# Tuning a minibinder against a Pinirhizobacter PAS domain

The target is a PAS domain-containing protein from Pinirhizobacter.

Target sequence: MEGGLKALHFVDLNTLLDQPWVFDEDARQRLNAWDEGVIIANATGELVYANPPAMAMHGTIRLGAVPDDYSLLHGLFTVEGRPFPSPDLPLVRAVRHGETVLESRWRIRRPDGSVLAATGSAYPLHDEDGNRVGGILLCVPMDSAGQEKPATS

Starting binder sequence: MSYRERLYRFLAYNFGVSEDLFEEMLRAFAPREGESREDYYERLFRKFRSEAIIAKILYVKLRAQGFSKEEAFRRVVREMRRLMQ

The two are predicted to dock like this:
């Protein structure tokens, strides 16, 4: 395989975002040091960034994933145990509909088979012309009593 | 469209900033020695745009702690001033 995937191994996160105003190197380093999970999607809902706490919560995050694949690729389930429907995912609602979604809850089945309860909020981003250009998901683990925990890295 | 107007619209769409709060913010920043007013507005616009994710995260966290829209934004401005030094 030559070209695209090989090039992505050597390209920093800012090139993958296709929105350089959002992710200079200084901002990326500060997000990497942030103590809560941060996941960012571009205007079409493709995942373009996840910080270490978000990666630790999910076990894997597929950059480039599109909204219809979020739940399958990342093991996302409702609190009731069903696969999380893509239209109801907080980050999808923020990007596609401009919704601010507060304190959504879900379950994550990680690749090692463990299950983590999570809570998070999603927020739309706009440019100066009012176009939606992406969305941010902030997320943290929950304990079994449904209370928030500090994200682990 | 001028950089002053672009900056205002960007902040209004992302933080709900009123015109009065925007003017207050402009009084809190200072141009660099020898910097024209228009270059100053361009620098502010580019900085807020490049830091948009960080600024938004700080804003929403402060709002969740109970700060008003205005006070949450004032605290974001304080952080942006620190970052521009």
């Amino acid at each position: 395989m030559e070209g695209g995937l090989k090039a992505l191994h050597f390209v920093d996160l800012n090139t993958l975002l296709d929105q350089p105003w959002v992710f200079d190197e200084d901002a990326r380093q500060r997000l990497n040091a942030w103590d809560e999970g941060v996941i960012i999607a571009n205007a079409t809902g493709e995942l373009v960034y996840a910080n270490p706490p978000a990666m630790a919560m999910h076990g894997t995050i597929r950059l480039g994933a599109v909204p219809d694949d979020y739940s399958l690729l990342h093991g996302l389930f409702t609190v009731e145990g069903r696969p999380f429907p893509s239209p109801d995912l907080p980050l999808v609602r923020a990007v596609r509909h401009g919704e601010t979604v507060l304190e959504s809850r879900w379950r994550i089945r990680r690749p090692d088979g463990s299950v983590l309860a999570a809570t998070g909020s999603a927020y739309p981003l706009h440019d100066e012309d009012g176009n939606r250009v992406g969305g941010i998901l902030l997320c943290v683990p929950m304990d079994s009593a449904g209370q928030e925990k500090p994200a682990t890295s | 469209m001028s950089y002053r107007e672009r900056l205002y619209r960007f902040l209004a769409y992302n933080f709900g900033v009123s015109e009065d709060l925007f003017e207050e913010m402009l009084r809190a920043f200072a141009p660099r020695e020898g910097e024209s007013r228009e270059d100053y507005y361009e620098r502010l616009f580019r900085k807020f745009r490049s830091e948009a994710i960080i600024a938004k995260i700080l804003y929403v966290k402060l709002r969740a702690q109970g700060f008003s829209k205005e006070e949450a934004f004032r605290r974001v401005v304080r952080e942006m001033r620190r970052l521009m030094q």

All structures and outcomes here come from a computational model, so they are plausible predictions that no experiment has checked.

## The start of the binder's third helix

The first step mutates the binder's arginine 49 to lysine and glutamate 51 to methionine, which is predicted to help binding. Arg49 rests on the target's Trp21, whereas lysine touches Pro20 and forms a salt bridge with Glu128. Glu51 pairs with the target's Arg30 but sits near the acidic Asp24 and Asp26. Methionine contacts the target's Ala27 instead and probably relieves that repulsion. Either mutation could be responsible, and both enter the reference, the best design so far.

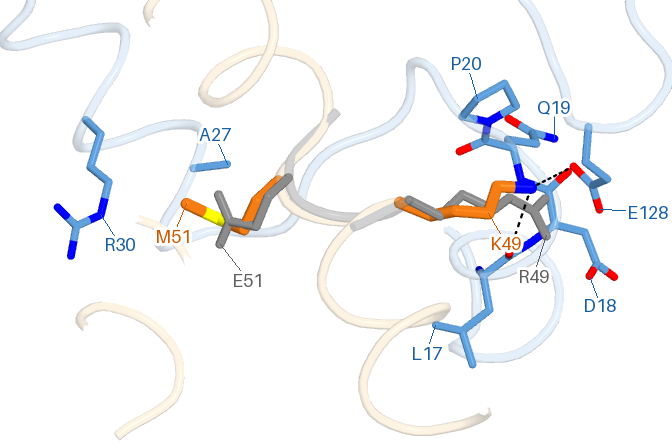
Arginine 49 to lysine and glutamate 51 to methionine near target Pro20, Ala27, Arg30 and Glu128, with old side chains gray, new ones orange and target residues blue. Each close-up shows one of several predicted models, with close polar atoms joined by dashes; the text counts only contacts that most of the models share.

Next, lysine 49 returns to arginine and valine 60 goes to leucine. This variant performs worse than the reference in the model. Arginine recovers the target's Trp21 but gives up the bridge to Glu128, a plausible cost. Further along the helix, leucine keeps valine's contact with the target's Tyr123 and adds Leu138. Neither mutation is kept.

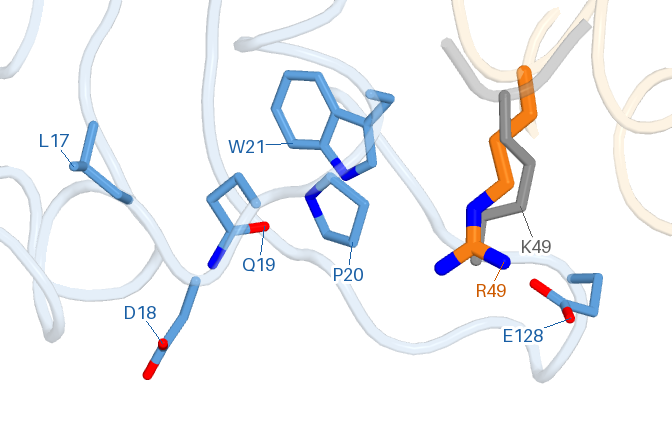
Lysine 49 to arginine, with target Pro20, Trp21 and Glu128.

## The first helix and the hydrophobic face

With asparagine 14 to glutamate and leucine 83 to isoleucine, the predicted grip neither tightens nor loosens appreciably. Glu14, in the first helix, preserves the hydrogen bond to the backbone of the target's His126, adds one to its side chain and touches Leu125. In the fourth helix, Ile83 leans on the target's Arg30 as leucine does. Gains and losses elsewhere may even things out, and the reference stands.

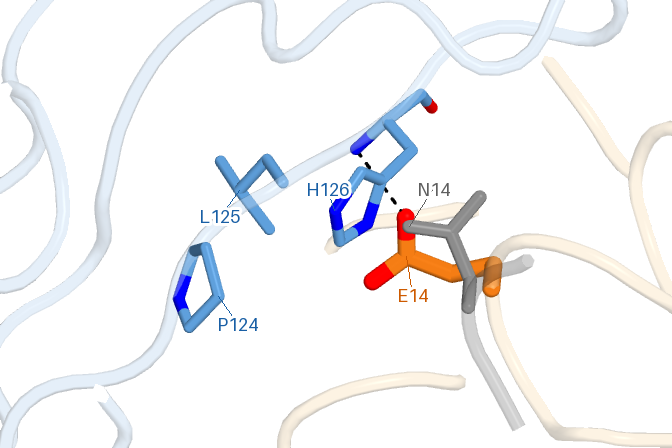
Asparagine 14 to glutamate, with target Pro124, Leu125 and His126.

Once phenylalanine 10 to histidine and isoleucine 53 to tryptophan are introduced, the modelled interaction weakens. Phe10 lies against the target's Asp127 and Glu128, while histidine finds no lasting partner. Ile53 nestles among the target's Trp21, Phe23, Leu31, Ile40, Leu125 and Ile136. Tryptophan loses Trp21 and Ile136, suggesting that its broad ring fits this hydrophobic patch poorly. Both are discarded.

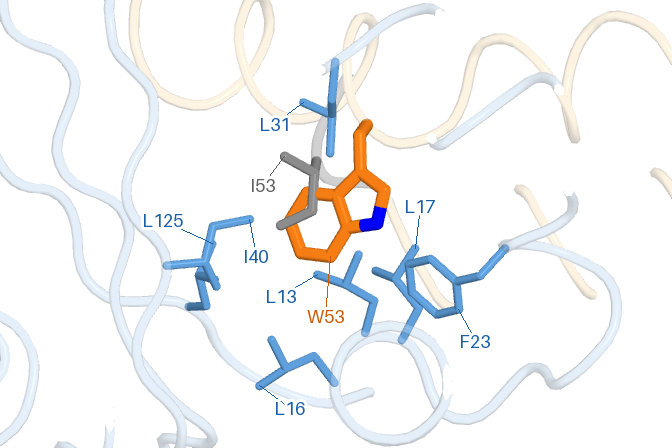
Isoleucine 53 to tryptophan, with target Phe23, Leu31, Ile40 and Leu125.

Given tyrosine 13 to lysine and leucine 58 to valine, the model expects diminished binding. Tyr13 spans the target's His126, Glu128, Asp129 and Gly130. Lysine retains only His126 and Gly130, forming no salt bridge despite the nearby acids. Valine seems too short to maintain Leu58's contact with the target's Trp34. The reference is unchanged.

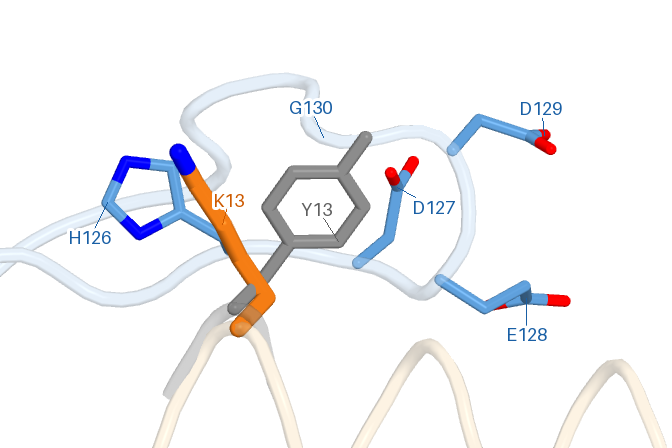
Tyrosine 13 to lysine, with the target stretch from His126 to Gly130.

For phenylalanine 45 to histidine with isoleucine 57 to valine, predicted binding heads sharply downward. His45 only grazes the target's Glu128, which phenylalanine presses against. Valine, a carbon smaller than isoleucine, holds the target's Trp34 and Leu138 but misses Val38. The binder's Phe10 also leaves the target's Asp127 and Glu128, so the damage may be spread out. Neither mutation stays.

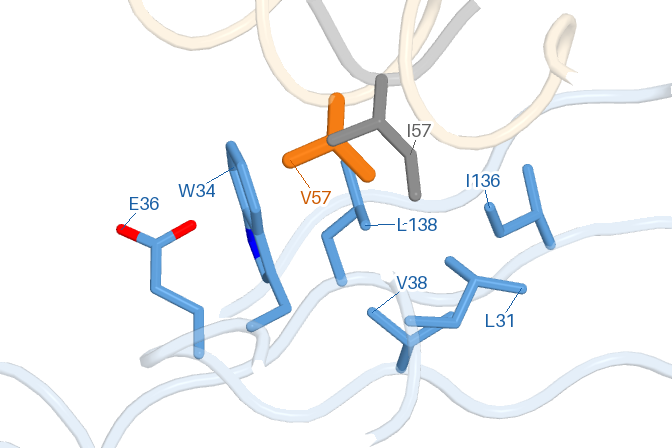
Isoleucine 57 to valine, with target Trp34, Val38 and Leu138.

Mutating isoleucine 54 to glutamine and lysine 61 to threonine is predicted to hinder binding severely. Ile54 fits against Ala27, Arg30 and Leu31 on a target helix, and polar glutamine keeps only Arg30. Threonine, short and neutral, cannot replace Lys61's salt bridge to the target's Glu36. Losing both packing and a charge pair probably explains the drop, and the reference stays.

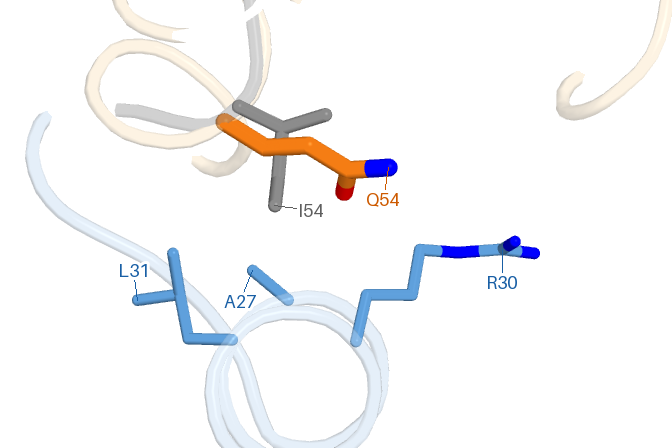
Isoleucine 54 to glutamine, with target Ala27, Arg30 and Leu31.

## Around the target's Asp24 and Glu128 loops

The variant with tyrosine 13 to asparagine and serine 50 to proline outperforms the reference in the model. Where tyrosine lies across the target loop, asparagine's small amide hydrogen bonds to the backbone of Asp127 and Glu128 while still touching Gly130. Pro50 keeps serine's contact with the target's Asp24, adds a backbone hydrogen bond to it and reaches Leu17. Proline often suits the start of a helix and may steady this one. The binder's Phe10 and Asn14 also gain the target's Trp21. Both mutations join the reference.

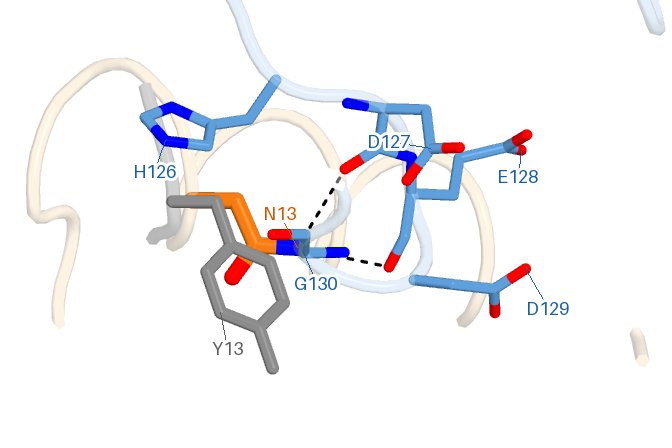
Tyrosine 13 to asparagine, with target Asp127, Glu128 and Gly130.

## Along the third helix

With isoleucine 53 to proline and glutamine 65 to glutamate, the predicted grip loosens. Proline retains the target's Trp21 and Ile40 but loses Phe23, Leu31 and Ile136, and this far into a helix it may distort the backbone. Position 65 has no stable target contact in either form, so proline is the likelier cause. Both are dropped.

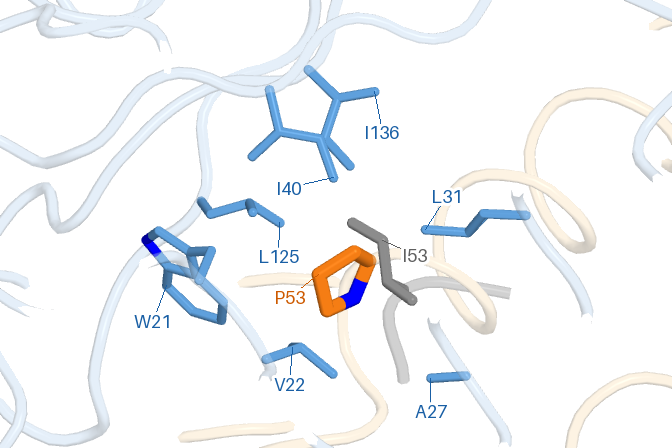
Isoleucine 53 to proline, with target Trp21, Leu31, Ile40 and Ile136.

When arginine 46 to glutamate accompanies the same glutamine 65 to glutamate, the modelled interaction weakens greatly. Arg46 rests on the target's Leu17, while neither glutamate holds a contact. The binder also loses Lys49's hydrogen bond to that leucine's backbone and Arg6's salt bridge to the target's Asp18. Added negative charge may be unwelcome near such an acidic surface. The reference holds.

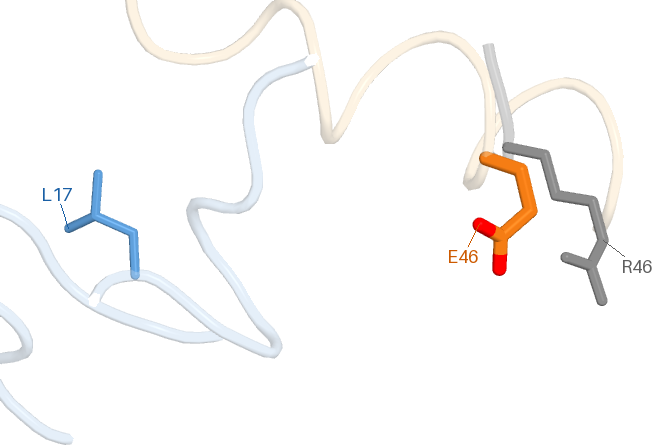
Arginine 46 to glutamate, with target Leu17.

Given valine 60 to arginine and lysine 61 to leucine, the model expects greatly diminished binding. In the reference, Val60 touches the target's Tyr123, and Lys61 lies on Trp34 while pairing with Glu36. The variant cannot be placed reliably, so its contacts are unknown. Putting a charge at a hydrophobic contact and removing one from a salt bridge could both hurt. Neither is adopted.

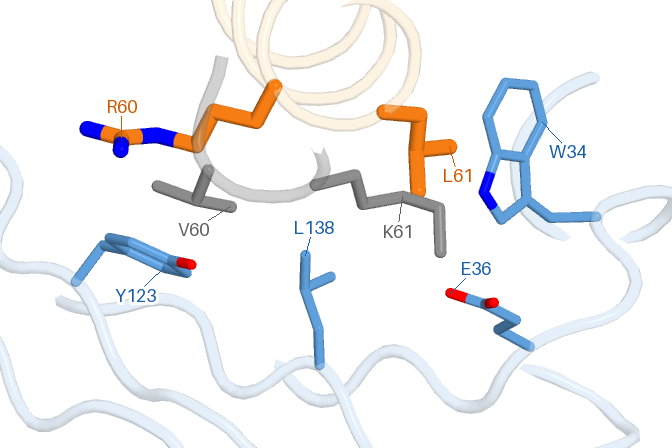
Valine 60 to arginine and lysine 61 to leucine, with target Trp34, Glu36, Tyr123 and Leu138.

## The Glu128 loop and the hydrophobic center

Returning asparagine 13 to tyrosine, along with leucine 83 to glutamate, sends predicted binding downward. Tyrosine covers the target's Glu128, Asp129 and Gly130 but lacks asparagine's hydrogen bonds to the backbone. Glu83 adds a salt bridge to leucine's contact with the target's Arg30, yet the pair still falls short. This hints that Asn13 matters, and the reference keeps it and Leu83.

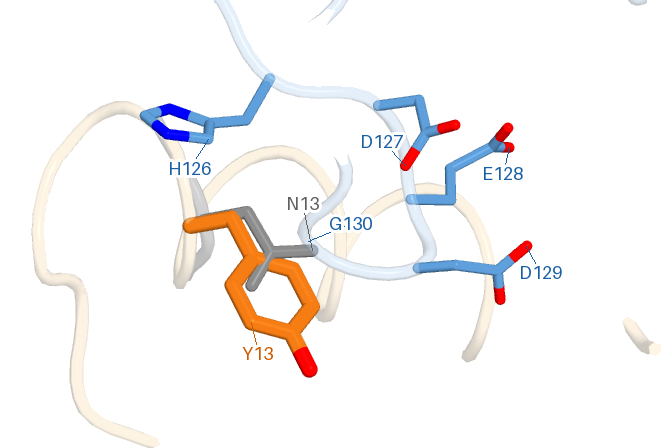
Asparagine 13 to tyrosine, with target Asp127, Glu128, Asp129 and Gly130.

Combining isoleucine 53 to proline with isoleucine 57 to valine is predicted to hinder binding badly. Proline again loses the target's Phe23, Leu31 and Ile136, and valine lets go of Val38 and Ile136. Shrinking side chains a helical turn apart probably leaves the hydrophobic center underfilled. Both isoleucines remain.

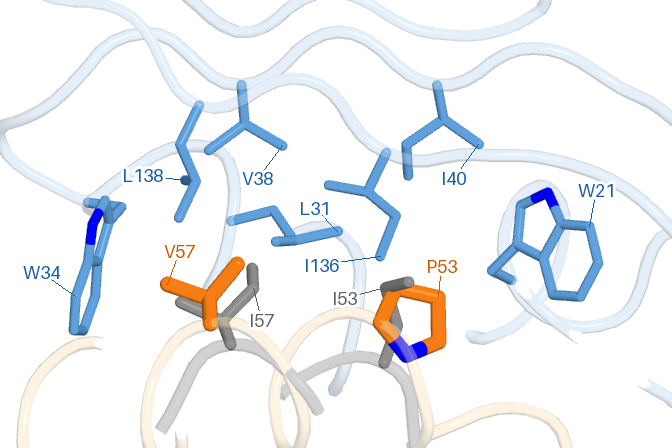
Isoleucine 53 to proline and isoleucine 57 to valine, with target Trp21, Leu31, Val38 and Ile136.

The arginine 9 to asparagine and phenylalanine 10 to lysine variant performs far worse than the reference in the model. Arg9 hydrogen bonds to the backbone of the target's Glu128 and pairs with Asp129, whereas asparagine merely touches Glu128. Lys10 gains a salt bridge to that glutamate but abandons the target's Trp21. The new bridge apparently cannot repay these losses, and both mutations are set aside.

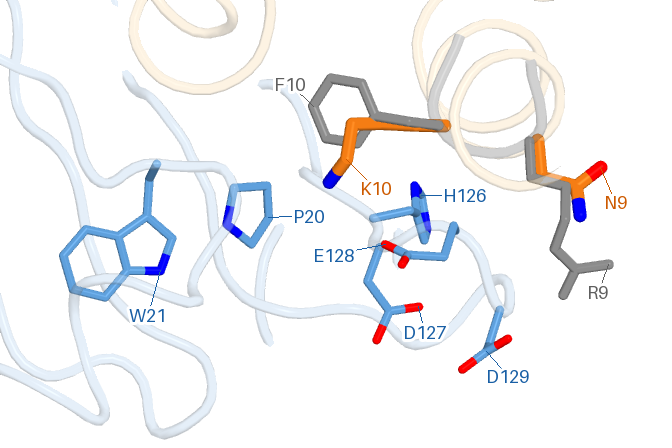
Arginine 9 to asparagine and phenylalanine 10 to lysine, with target Trp21, Glu128 and Asp129.

## Near the target's Trp21 and Tyr123

With alanine 52 to glycine and valine 60 to leucine, the predicted grip loosens dramatically. Ala52's methyl group meets the target's Trp21, which glycine scarcely reaches, and glycine tends to destabilize helices. Leu60 extends beyond the target's Tyr123 to Ser121 and Leu138. Both variants carrying this leucine fare worse, though it is never tested alone. The reference is retained.

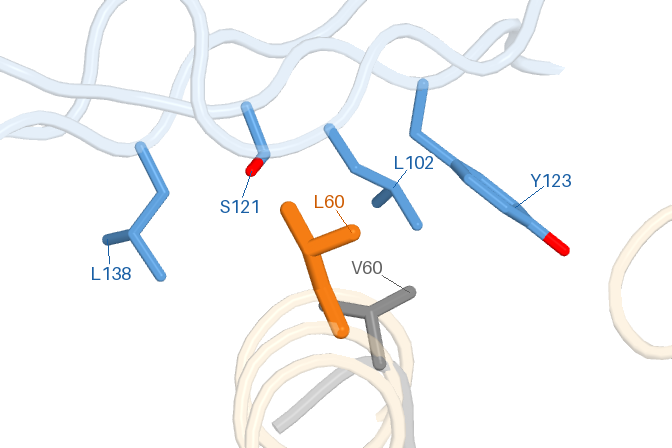
Valine 60 to leucine, with target Ser121, Tyr123 and Leu138.

Once lysine 56 to isoleucine and isoleucine 57 to methionine are introduced, the modelled interaction persists essentially unaltered. Ile56 keeps lysine's contacts with the target's Trp21 and Leu125 and adds Tyr123, suggesting that a carbon chain serves here without a charge. Met57 holds the target's Trp34 and Leu138 but loses Val38 and Ile136, as valine does. Its greater bulk or Ile56's packing may compensate, but the contacts do not settle this. Neither is carried forward.

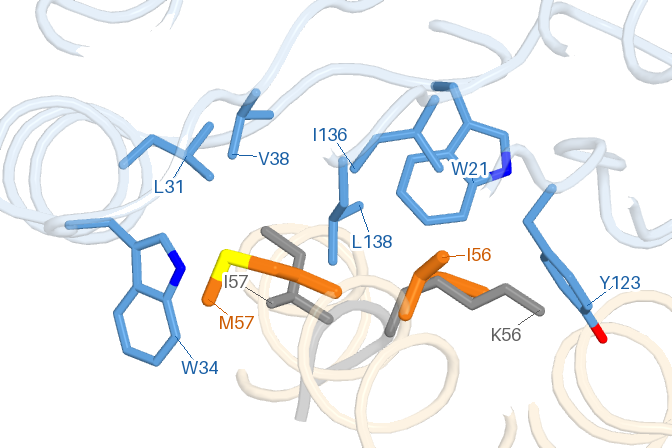
Lysine 56 to isoleucine and isoleucine 57 to methionine, with target Trp21, Trp34, Tyr123 and Leu138.

## What this target wants

The best design overall carries Asn13, Lys49, Pro50 and Met51. It is predicted to bind better than the starting binder, with a confidently modelled interface.

Final binder sequence: MSYRERLYRFLANNFGVSEDLFEEMLRAFAPREGESREDYYERLFRKFKPMAIIAKILYVKLRAQGFSKEEAFRRVVREMRRLMQ

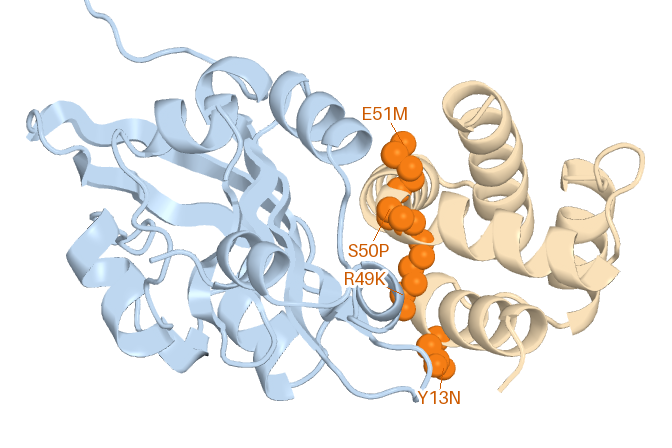
The whole final complex, with the target pale blue, the binder pale orange and side chains that differ from the start as orange spheres.

Because the mutations come in pairs, individual preferences are inferences. The predictions favor a hydrophobic face on the binder's third helix: isoleucines at 53, 54 and 57, flanked by Ala52, Leu58 and Val60. These cover the target's patch around Trp21, Leu31, Trp34 and Tyr123. At the helix's start, Pro50 and uncharged Met51 suit the region around the target's Asp24 and Asp26.

At the rim, the model favors positive charge, with the binder's Arg6, Arg9, Lys49 and Lys61 meeting the target's Asp18, Glu128, Asp129 and Glu36. It also prefers Arg46 against the target's Leu17, aromatic Phe10 against Trp21, and hydrogen bonding side chains at 13 and 14 along the backbone from His126 to Glu128.

The predictions argue against shrinking the central hydrophobic side chains or making them polar, placing tryptophan or proline at 53, enlarging Val60, and removing the rim's positive charges.